# A helical minibinder for a winged helix-turn-helix regulator

The target was a winged helix-turn-helix transcriptional regulator from a Chloroflexota bacterium, possibly a single domain of the full protein.

Target sequence: MAEAIVELAPDELMALKVFRALGDPTRMKIVRMLVERPELGCADLQAASGLSAPALSHHTRILQECGLVAMRREGQFHFFRLRKDLLERFAPGFPGFGRAARP

The site took in the target's helical residues Leu16, Phe19 and Arg20, a turn at Gly23 and Asp24, and the next helix, bearing Pro25, Met28 and Arg32. Beside these lay a stretch rich in glycine and proline, running from Ala91 to Arg99.

The starting binder had 86 residues and faced the target with its second and third helices and the loop between them.

Starting sequence: HSVRELKRRFRDLIEEIIKALEELLRRMRRRGSSRARIEAVEAMISFVKSLKEALDHTDFDEEELEEIDTLIDYLSRMARILEAAA

A model of the two together, with the target as the first chain:
Amino acid sequence: MAEAIVELAPDELMALKVFRALGDPTRMKIVRMLVERPELGCADLQAASGLSAPALSHHTRILQECGLVAMRREGQFHFFRLRKDLLERFAPGFPGFGRAARP
Amino acid sequence: HSVRELKRRFRDLIEEIIKALEELLRRMRRRGSSRARIEAVEAMISFVKSLKEALDHTDFDEEELEEIDTLIDYLSRMARILEAAA
Repeated sequence: MAEAIVELAPDELMALKVFRALGDPTRMKIVRMLVERPELGCADLQAASGLSAPALSHHTRILQECGLVAMRREGQFHFFRLRKDLLERFAPGFPGFGRAARP
Repeated sequence: HSVRELKRRFRDLIEEIIKALEELLRRMRRRGSSRARIEAVEAMISFVKSLKEALDHTDFDEEELEEIDTLIDYLSRMARILEAAA
């Protein structure tokens, strides 16, 4: 990890993107909501977060760009899902994850 | 330990991680470290600060605090690795 800081490997570039994405209290909150409820619609995220539509769009775009969140469309509705494998790999011990992963 | 004492201990550990990373960042900037290295440390500082915010404003249960302990250990080890490489 230390030597790779000079020349970032693909995994290290992903770690950087994940840290930057989680380095905002609002995005941290969005990810925590998706840990508890693995797929949420835009309206549900707005209601739970208290964010305006433009603010939510800004934050979810950042989460999508790093790959932590995937979006699917169903008609005019957008649904967001957490990429659990990335969270486990790059933020081991992220709170709530163990409970959500139980069978 | 009580939940309150654990949260206080975790805040203190997080603050020490932040201080170490900010000191590292200042040194890296003075030495002209690569942009990629500087951005990695900046991103980590942002993440650790977010975690502190969450700890201050969330009533985590005992299981969640055990998870946070793991995450703090991970971040502490990464900070030491980054510091040693500088």

All structures and outcomes described here were computed, so they are predictions that no measurement has checked. Each variant was made from the best design so far, called the baseline, and compared with it. Mutated residues always belong to the binder, and the residues they touch belong to the target.

## Helix 2, facing Gly23 through Arg32

The first variant had phenylalanine in place of Ala54, a helix 2 residue with no lasting target contact. Predicted affinity rose, and this became the baseline. The new ring lay against the target's Met28, Arg32, Phe94 and Pro95, and the binder's Asp59 gained a backbone hydrogen bond with Arg32. The ring probably buried nonpolar surface that alanine was too short to reach.

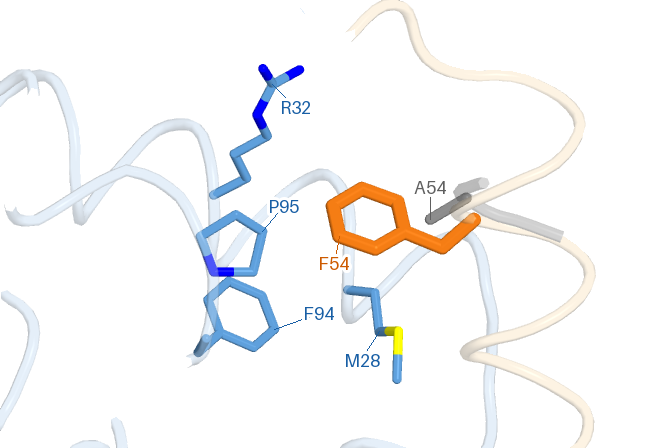
Phenylalanine in place of Ala54 beside Met28, Arg32, Phe94 and Pro95, with the old side chain gray, the new one orange and target residues blue. These views use one predicted model apiece and draw its polar contacts as dashes; the text counts only contacts that most of the models share.

One turn back along the helix, methionine was tried in place of Ser50, which hydrogen-bonded to the backbone of Gly23 and Asp24 and touched Pro25 and Met28. The mutation was computed to be strongly unfavorable. Methionine kept some contact but lost the hydrogen bonds and Met28, and the binder's Glu53, Asp59 and Glu67 each lost an interaction too. This suggested that a long side chain had too little room where the helix passed the target's backbone.

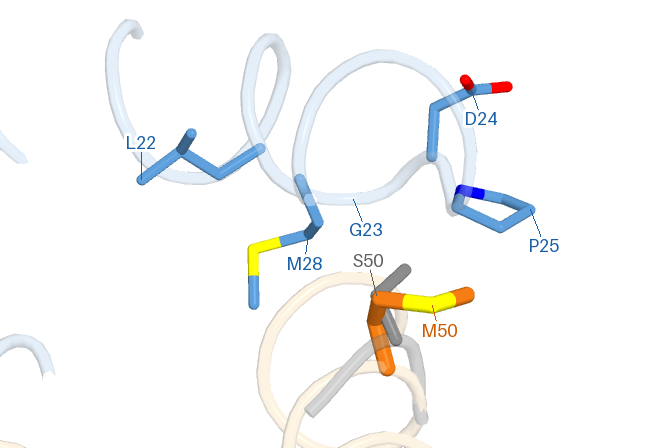
Methionine in place of Ser50, with the target's Gly23, Asp24, Pro25 and Met28.

Next came proline in place of Ser46, which only grazed the target's Gly23. This variant came out behind in the prediction. Proline sat more firmly against Gly23, but the Asp59 bond to Arg32 disappeared. Proline lacks the amide hydrogen that a helix needs, so strain in helix 2 may have outweighed the added contact.

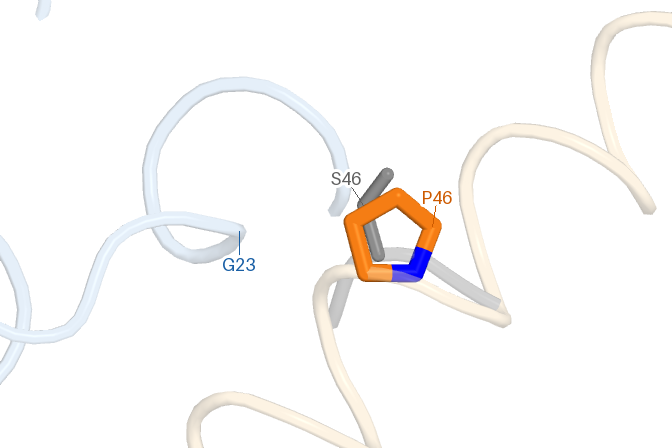
Proline in place of Ser46, next to the target's Gly23.

## Helix 3 and the glycine-rich stretch

In helix 3, arginine was put in place of Leu71, which rested on the target's Ala91, Pro92 and Gly93. The mutation was predicted to destabilize the complex severely, and the binder could no longer be placed reliably. A likely reason was that this snug, uncharged patch offered nothing to offset the burial of a long, charged side chain.

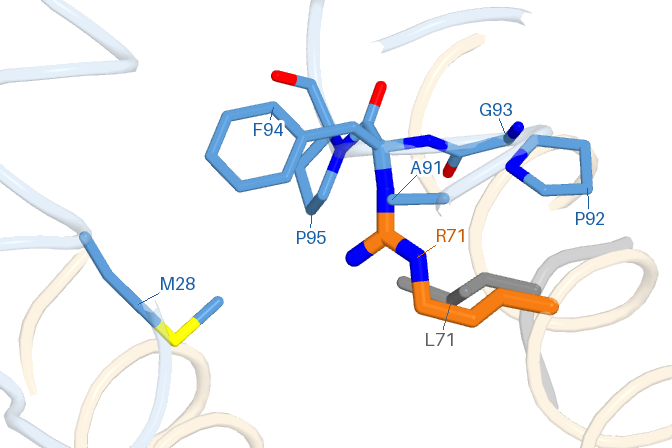
Arginine in place of Leu71, with the target's Ala91 through Pro95 and Met28.

## Both helices across the site

One variant combined leucine in place of Glu39, alanine in place of Ser50, alanine in place of Glu63 and aspartate in place of Glu67. Glu39 had formed a salt bridge with Arg20, Ser50 had bonded to the Gly23 turn, and Glu63 had touched Gly98. Glu67 had lain against Gly93 and Pro95 while hydrogen-bonding to the backbone of Gly96, Phe97 and Gly98. The set came out ahead in the prediction, and all four mutations entered the baseline.

Leu39 and Ala63 only brushed Leu16 and Arg99, respectively, and the binder's Ala43 gained contact with Leu16. Ala50 fitted against Gly23, Asp24 and Met28, while Asp67 kept the backbone bonds on a shorter side chain, which may have cost less to immobilize. No single mutation could take the credit, but the Arg20 salt bridge and the serine's hydrogen bonds were evidently dispensable in this combination.

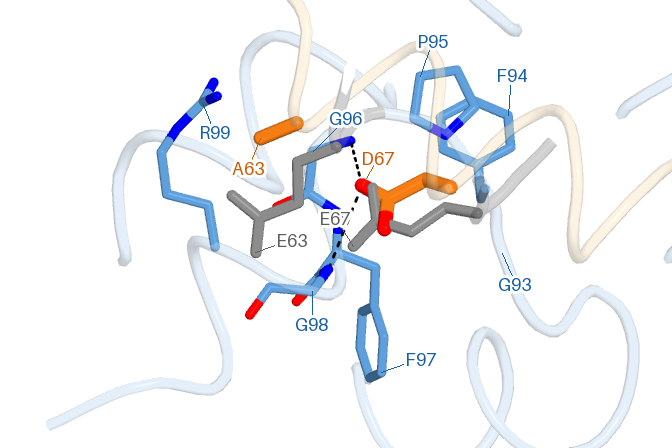
Aspartate in place of Glu67 and alanine in place of Glu63, along the target's Gly93 through Arg99.

The next variant had serine in place of Phe54, arginine in place of Thr70, tryptophan in place of Tyr74 and valine in place of Leu75. In the current baseline, Phe54 touched Met28, Lys29 and Arg32, and the other three touched Gly93, Pro92 and Phe19, respectively. Predicted affinity fell sharply. Trp74 reached Phe19 and Phe90 as well as Pro92, but Ser54 and Arg70 made only glancing contacts and Val75 none that lasted. Removing the ring at 54 probably contributed, given the earlier gain from adding it.

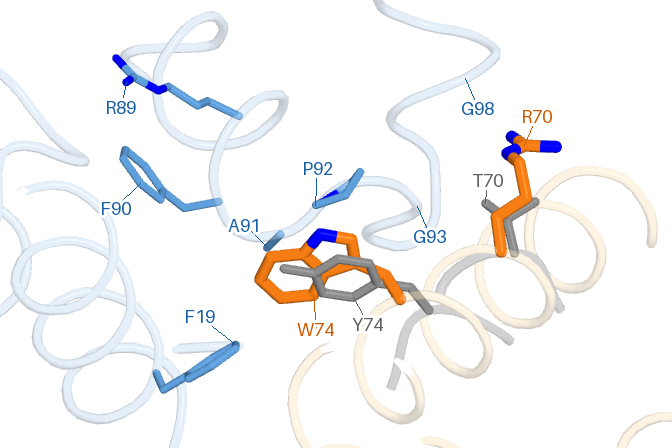
Tryptophan in place of Tyr74 and arginine in place of Thr70, near the target's Phe19, Phe90, Pro92 and Gly93.

Another put methionine in place of Leu39, histidine in place of Glu53, aspartate in place of Glu64 and glutamine in place of Leu75. Leu39 had skimmed Leu16, Glu53 had touched Pro25, and Leu75 had touched Phe19. Glu64 had formed salt bridges with Arg32 and Arg99, lying against Pro95 and near the like-charged Glu36 of the target. Together these were computed to be highly unfavorable. Most contacts survived, though Asp64 gave up Arg99 while gaining a bond to the Gly96 backbone. That lost bridge, or a polar glutamine against Phe19, might have mattered, but the contacts did not fully explain so large a drop.

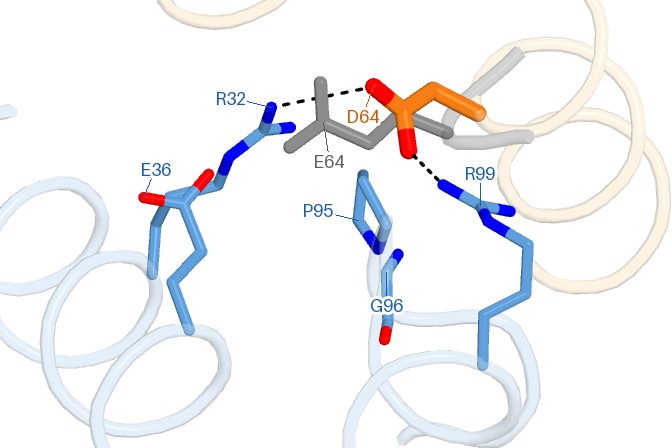
Aspartate in place of Glu64, among the target's Arg32, Glu36, Pro95, Gly96 and Arg99.

Tyrosine in place of Ala40 was then combined with phenylalanine in place of Leu51, arginine in place of Phe54 and leucine in place of Glu64. Ala40 had lightly touched Leu16, Leu51 and Phe54 had shared Met28, and Glu64 had paired with the two arginines. The variant came out far behind in the prediction, with no dependable binding arrangement. Plausibly, adding a positive charge and removing a negative one near the target's Arg32 was costly, though the new rings could also have caused crowding.

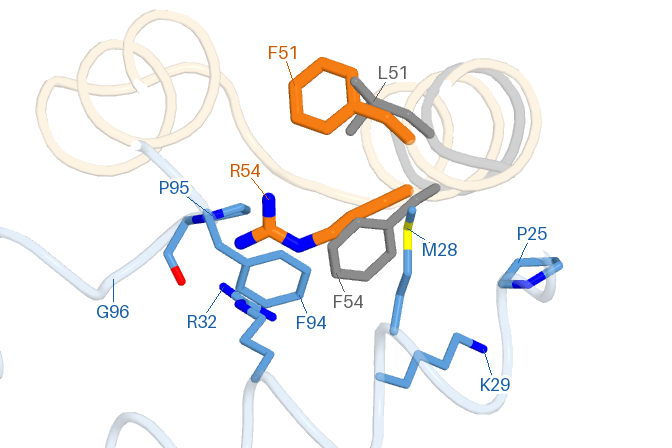
Arginine in place of Phe54 and phenylalanine in place of Leu51, overlaid on the baseline's pose near the target's Met28, Lys29 and Arg32.

## The Met28 contact and the start of helix 2

Isoleucine in place of Leu51 changed only the shape of a side chain that leaned on the target's Met28. Predicted affinity fell. Ile51 still met Met28, while the binder's Phe47 gained Ala91, Ala43 lost Leu16 and Leu75 lost Phe19. Branching closer to the backbone may have subtly shifted how the helices sat together.

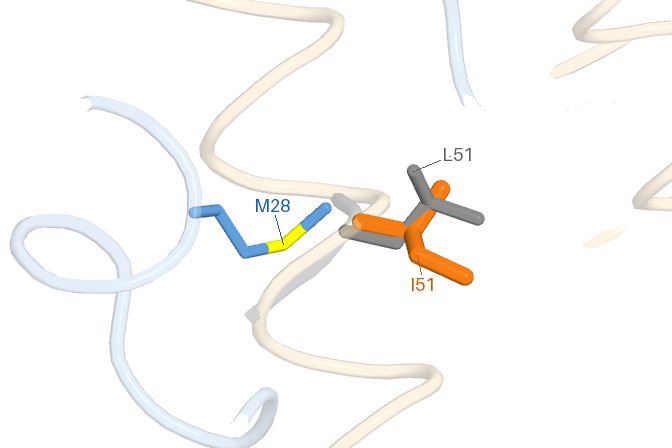
Isoleucine in place of Leu51, beside the target's Met28.

Near the start of helix 2, glycine went in place of Ala36, which touched the target's Ala4 and Leu8. Predicted affinity was essentially unchanged, and the baseline stayed. Gly36 traded those contacts for a backbone hydrogen bond with Glu7, so either the exchange was even or this edge contributed little.

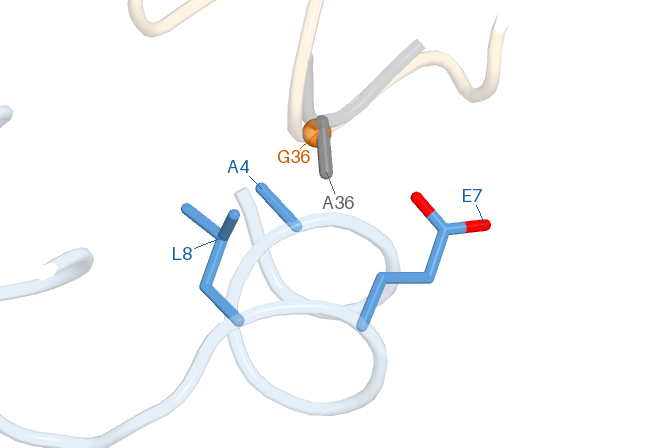
Glycine in place of Ala36, with the target's Ala4, Glu7 and Leu8.

## The binder's loops and neighboring helix positions

A further variant carried phenylalanine in place of Ser33, proline in place of Ser34, glutamate in place of Asp59 and threonine in place of Met78. Ser33 had no stable partner, Ser34 grazed Glu7, Asp59 made its backbone bond with Arg32, and Met78 touched Phe19. The variant came out about level in the prediction and was not kept. Phe33 and Thr78 made no lasting contact, Pro34 met Val6, and Glu59 preserved the bond. Met78's contact therefore seemed expendable, at least in this company.

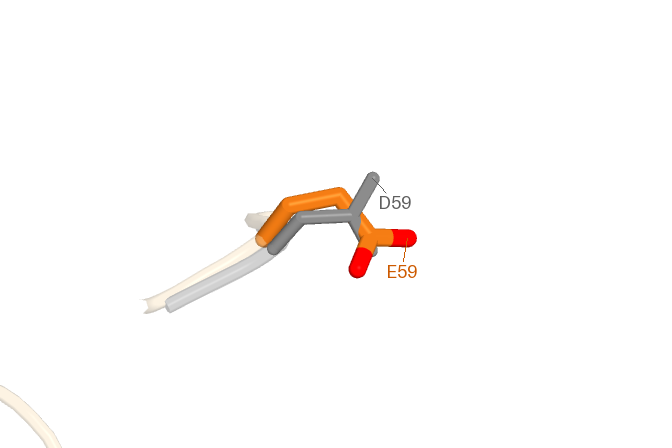
Glutamate in place of Asp59, with no target residue near enough to be drawn.

Aspartate in place of Ala36 was tested with tryptophan in place of Phe54, valine in place of Asp67 and asparagine in place of Leu71. The original residues had touched, in order, Ala4 and Leu8, the Met28 patch, the Gly96 to Gly98 backbone, and Ala91 to Gly93. These mutations were predicted to destabilize the complex greatly, and no trustworthy pose emerged. Valine's side chain cannot accept hydrogen bonds and asparagine is a polar substitute for leucine, so helix 3 may have lost its hold in two places.

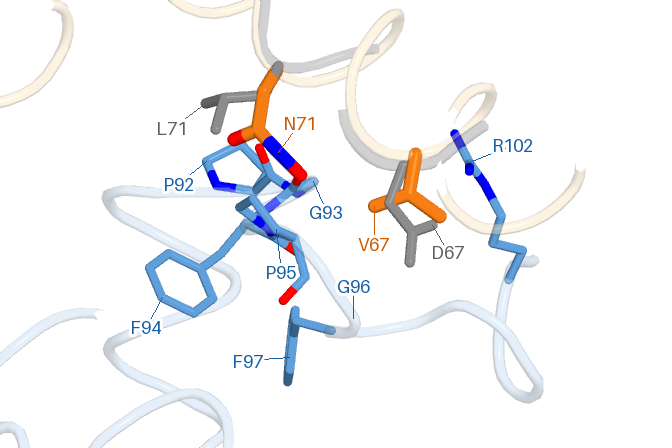
Valine in place of Asp67 and asparagine in place of Leu71, beside the target's Pro92 through Phe97.

Tryptophan in place of Phe54 was also tried with tyrosine in place of Thr58, threonine in place of Asp67 and serine in place of Tyr74. Phe54 had covered the Met28 patch, Thr58 had brushed Arg32, Asp67 had held the target's backbone, and Tyr74 had rested on Pro92. Predicted affinity dropped steeply. Trp54 still covered Met28 and Arg32, and Tyr58 hydrogen-bonded to Arg32, but the binder's Asp59 and Phe60 lost that arginine. Thr67 kept only Gly93, and Ser74 hardly reached Pro92. The missing backbone bonds at 67 were one likely cost.

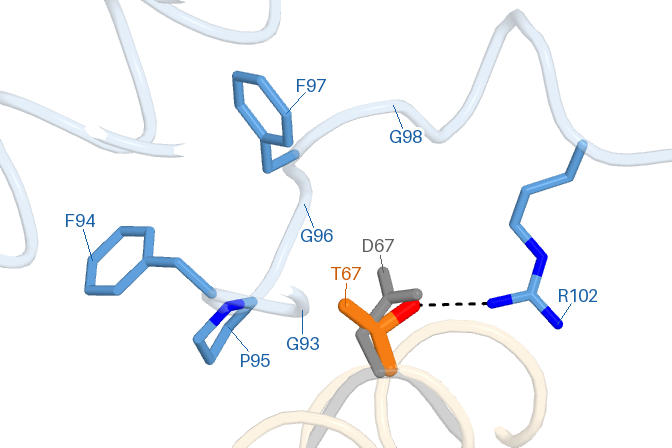
Threonine in place of Asp67, facing the target's Gly93 through Gly98.

## The Leu16 edge and the arginine flank

A single mutation put leucine in place of Ala40, which just reached the target's Leu16. It was computed to be roughly neutral and was not carried forward. Leu40 spread over Ala15, Leu16 and Phe19, while the binder's Leu75 lost Phe19, so one nonpolar contact may simply have replaced another.

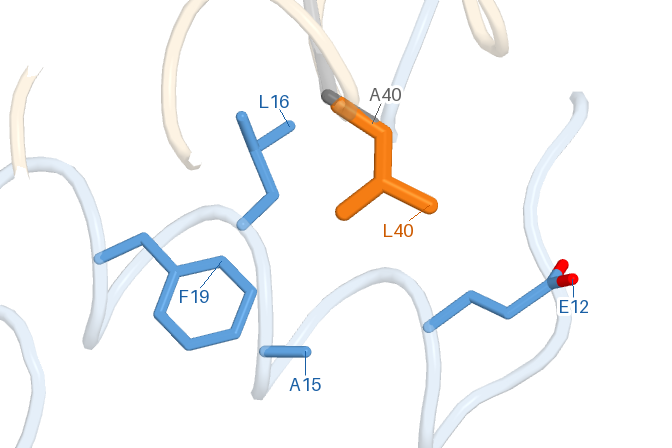
Leucine in place of Ala40, with the target's Glu12, Ala15, Leu16 and Phe19.

The following variant had serine in place of Arg35, leucine in place of Phe54, asparagine in place of Asp59 and aspartate in place of Glu64. Arg35 had no steady partner, whereas the other three all engaged the target's Arg32. The combination was computed to be unfavorable. Leu54 touched only Met28, and Asn59 lost the backbone bond. Asp64 kept both salt bridges this time and bonded to Gly96, but left Pro95. Thinner coverage of Arg32 was a reasonable explanation.

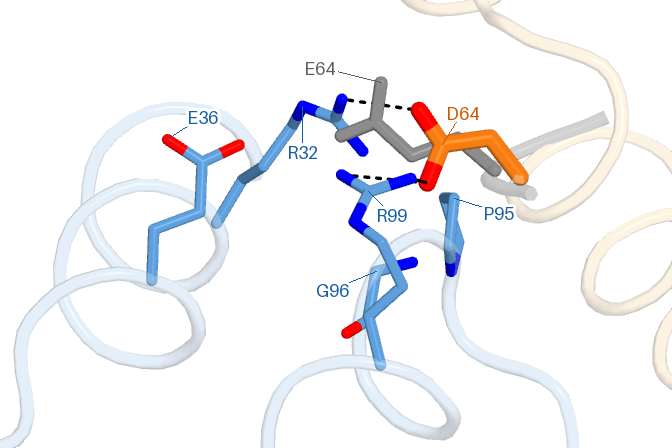
Aspartate in place of Glu64, with the target's Arg32, Pro95, Gly96 and Arg99.

Leucine in place of Phe10 came with glutamate in place of Asp59, threonine in place of Asp61 and valine in place of Met78. Phe10, in helix 1, made no regular target contact. Asp59 bonded to Arg32, Asp61 formed a salt bridge with Arg99, and Met78 touched Phe19. This set came out behind in the prediction. Glu59 kept its bond, Thr61 and Val78 lost their partners, and the binder's Asp67 lost its bond to Phe97. Since similar changes at 59 and 78 had been tolerated, suspicion fell on the lost salt bridge or on altered packing within the binder at position 10.

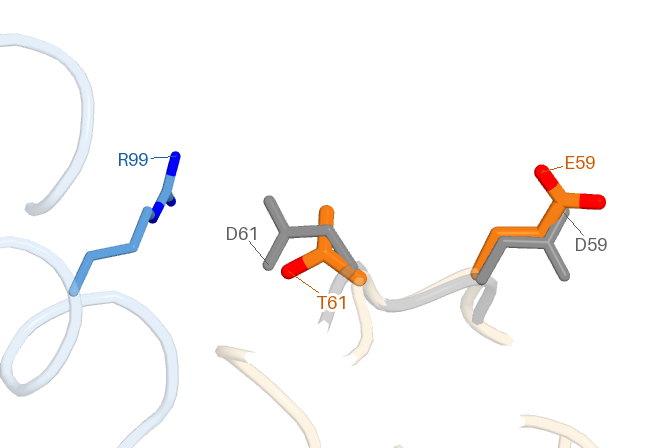
Glutamate in place of Asp59 and threonine in place of Asp61, with the target's Arg99.

Lysine was then tried in place of Arg37, which had no persistent target contact in the baseline. Predicted affinity held about steady, and the mutation was not kept. Lysine likewise found no partner, as might be expected of a charge-preserving swap outside the contact surface.

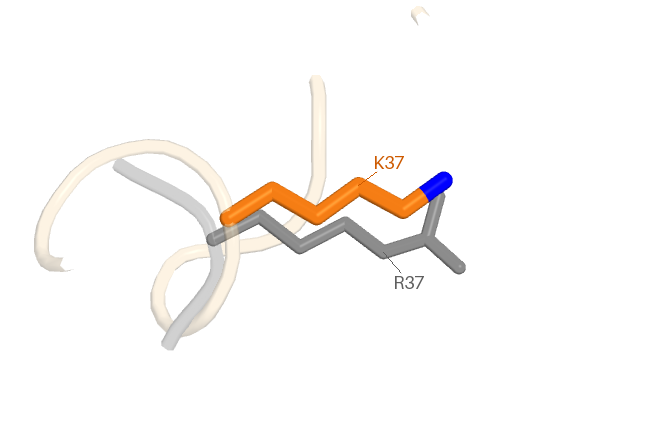
Lysine in place of Arg37, with no target residue close enough to show.

## Phe19 and the Ala91 to Gly98 stretch

Phenylalanine in place of Ala40 was joined by glutamate in place of Met44, alanine in place of Asp67 and methionine in place of Leu71. Ala40 had skimmed Leu16, Met44 had touched Phe19, and Asp67 and Leu71 had held the glycine-rich stretch. The variant was predicted to destabilize the complex. Phe40 gained broad contact from Glu12 to Phe19, but Glu44 set a charge against Phe19 and Ala67 made no hydrogen bonds. Met71 shifted toward Phe94 and Phe97, and the binder's Phe60 and Glu64 lost Pro95. The stretch seemed to have rearranged, and its new contacts apparently did not repay the losses.

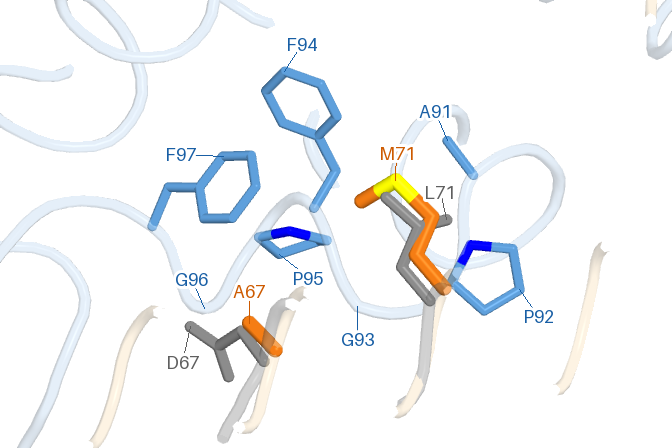
Alanine in place of Asp67 and methionine in place of Leu71, along the target's Ala91 through Phe97.

Glutamine in place of Ala50 was combined with leucine in place of Asp67, phenylalanine in place of Tyr74 and glutamate in place of Met78. Those positions had contacted the Gly23 turn, the Gly96 to Gly98 backbone, Pro92 and Phe19, respectively. The result was computed to be very unfavorable, and the binder's placement became uncertain. A long side chain at 50 and the loss of the carboxylate at 67 both echoed earlier setbacks, though their shares could not be separated.

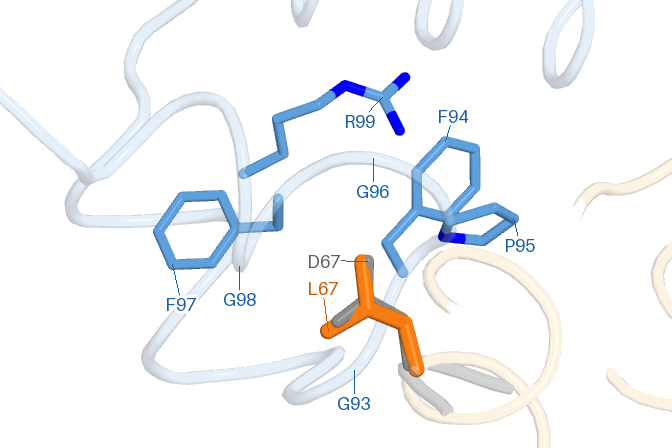
Leucine in place of Asp67, overlaid on the baseline's pose beside the target's Gly93 through Arg99.

## The interface as a whole

The best design carried Leu39, Ala50, Phe54, Ala63 and Asp67. It came out ahead of the starting binder in the prediction, with a confidently modelled interface.

Final sequence: HSVRELKRRFRDLIEEIIKALEELLRRMRRRGSSRARILAVEAMISFVKALKEFLDHTDFDEAELEDIDTLIDYLSRMARILEAAA

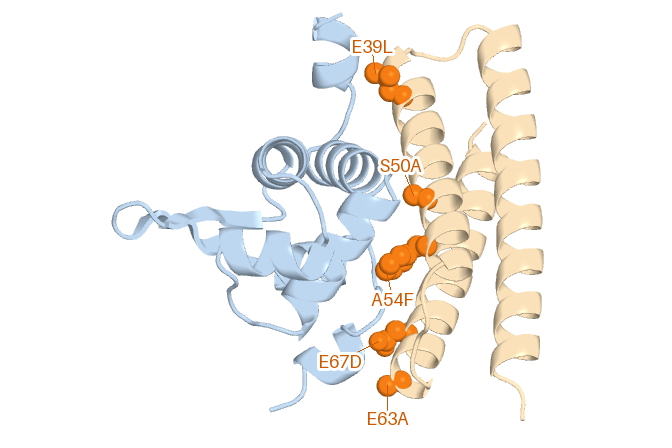
The whole final complex, with the target pale blue, the binder pale orange and side chains that differ from the start as orange spheres.

The predictions favored a nonpolar center, with the binder's Phe54 over the target's Met28 and Arg32, Leu51 beside it, and Leu71 against Ala91 to Gly93. Phenylalanine at 54 was the only gain traced to a single mutation. The binder's Ala43, Met44, Phe47 and Leu75 covered Phe19, while Phe60, Ile68 and Tyr74 met the target's prolines 95 and 92, although these positions were never tested alone.

Around that center, the predictions favored a small residue at binder position 50 and acidic residues at 61, 64 and 67. Asp61 and Glu64 paired with the target's arginines, and either aspartate or glutamate at 67 held the backbone of Gly96 to Gly98. Every variant lacking that carboxylate came out behind, though always alongside other mutations.

The predictions argued against a long side chain at 50, proline at 46, isoleucine at 51, and a charged or polar residue at 71. Single mutations at 36, 37 and 40 made little difference, so added contact at that edge was not enough by itself to raise predicted affinity.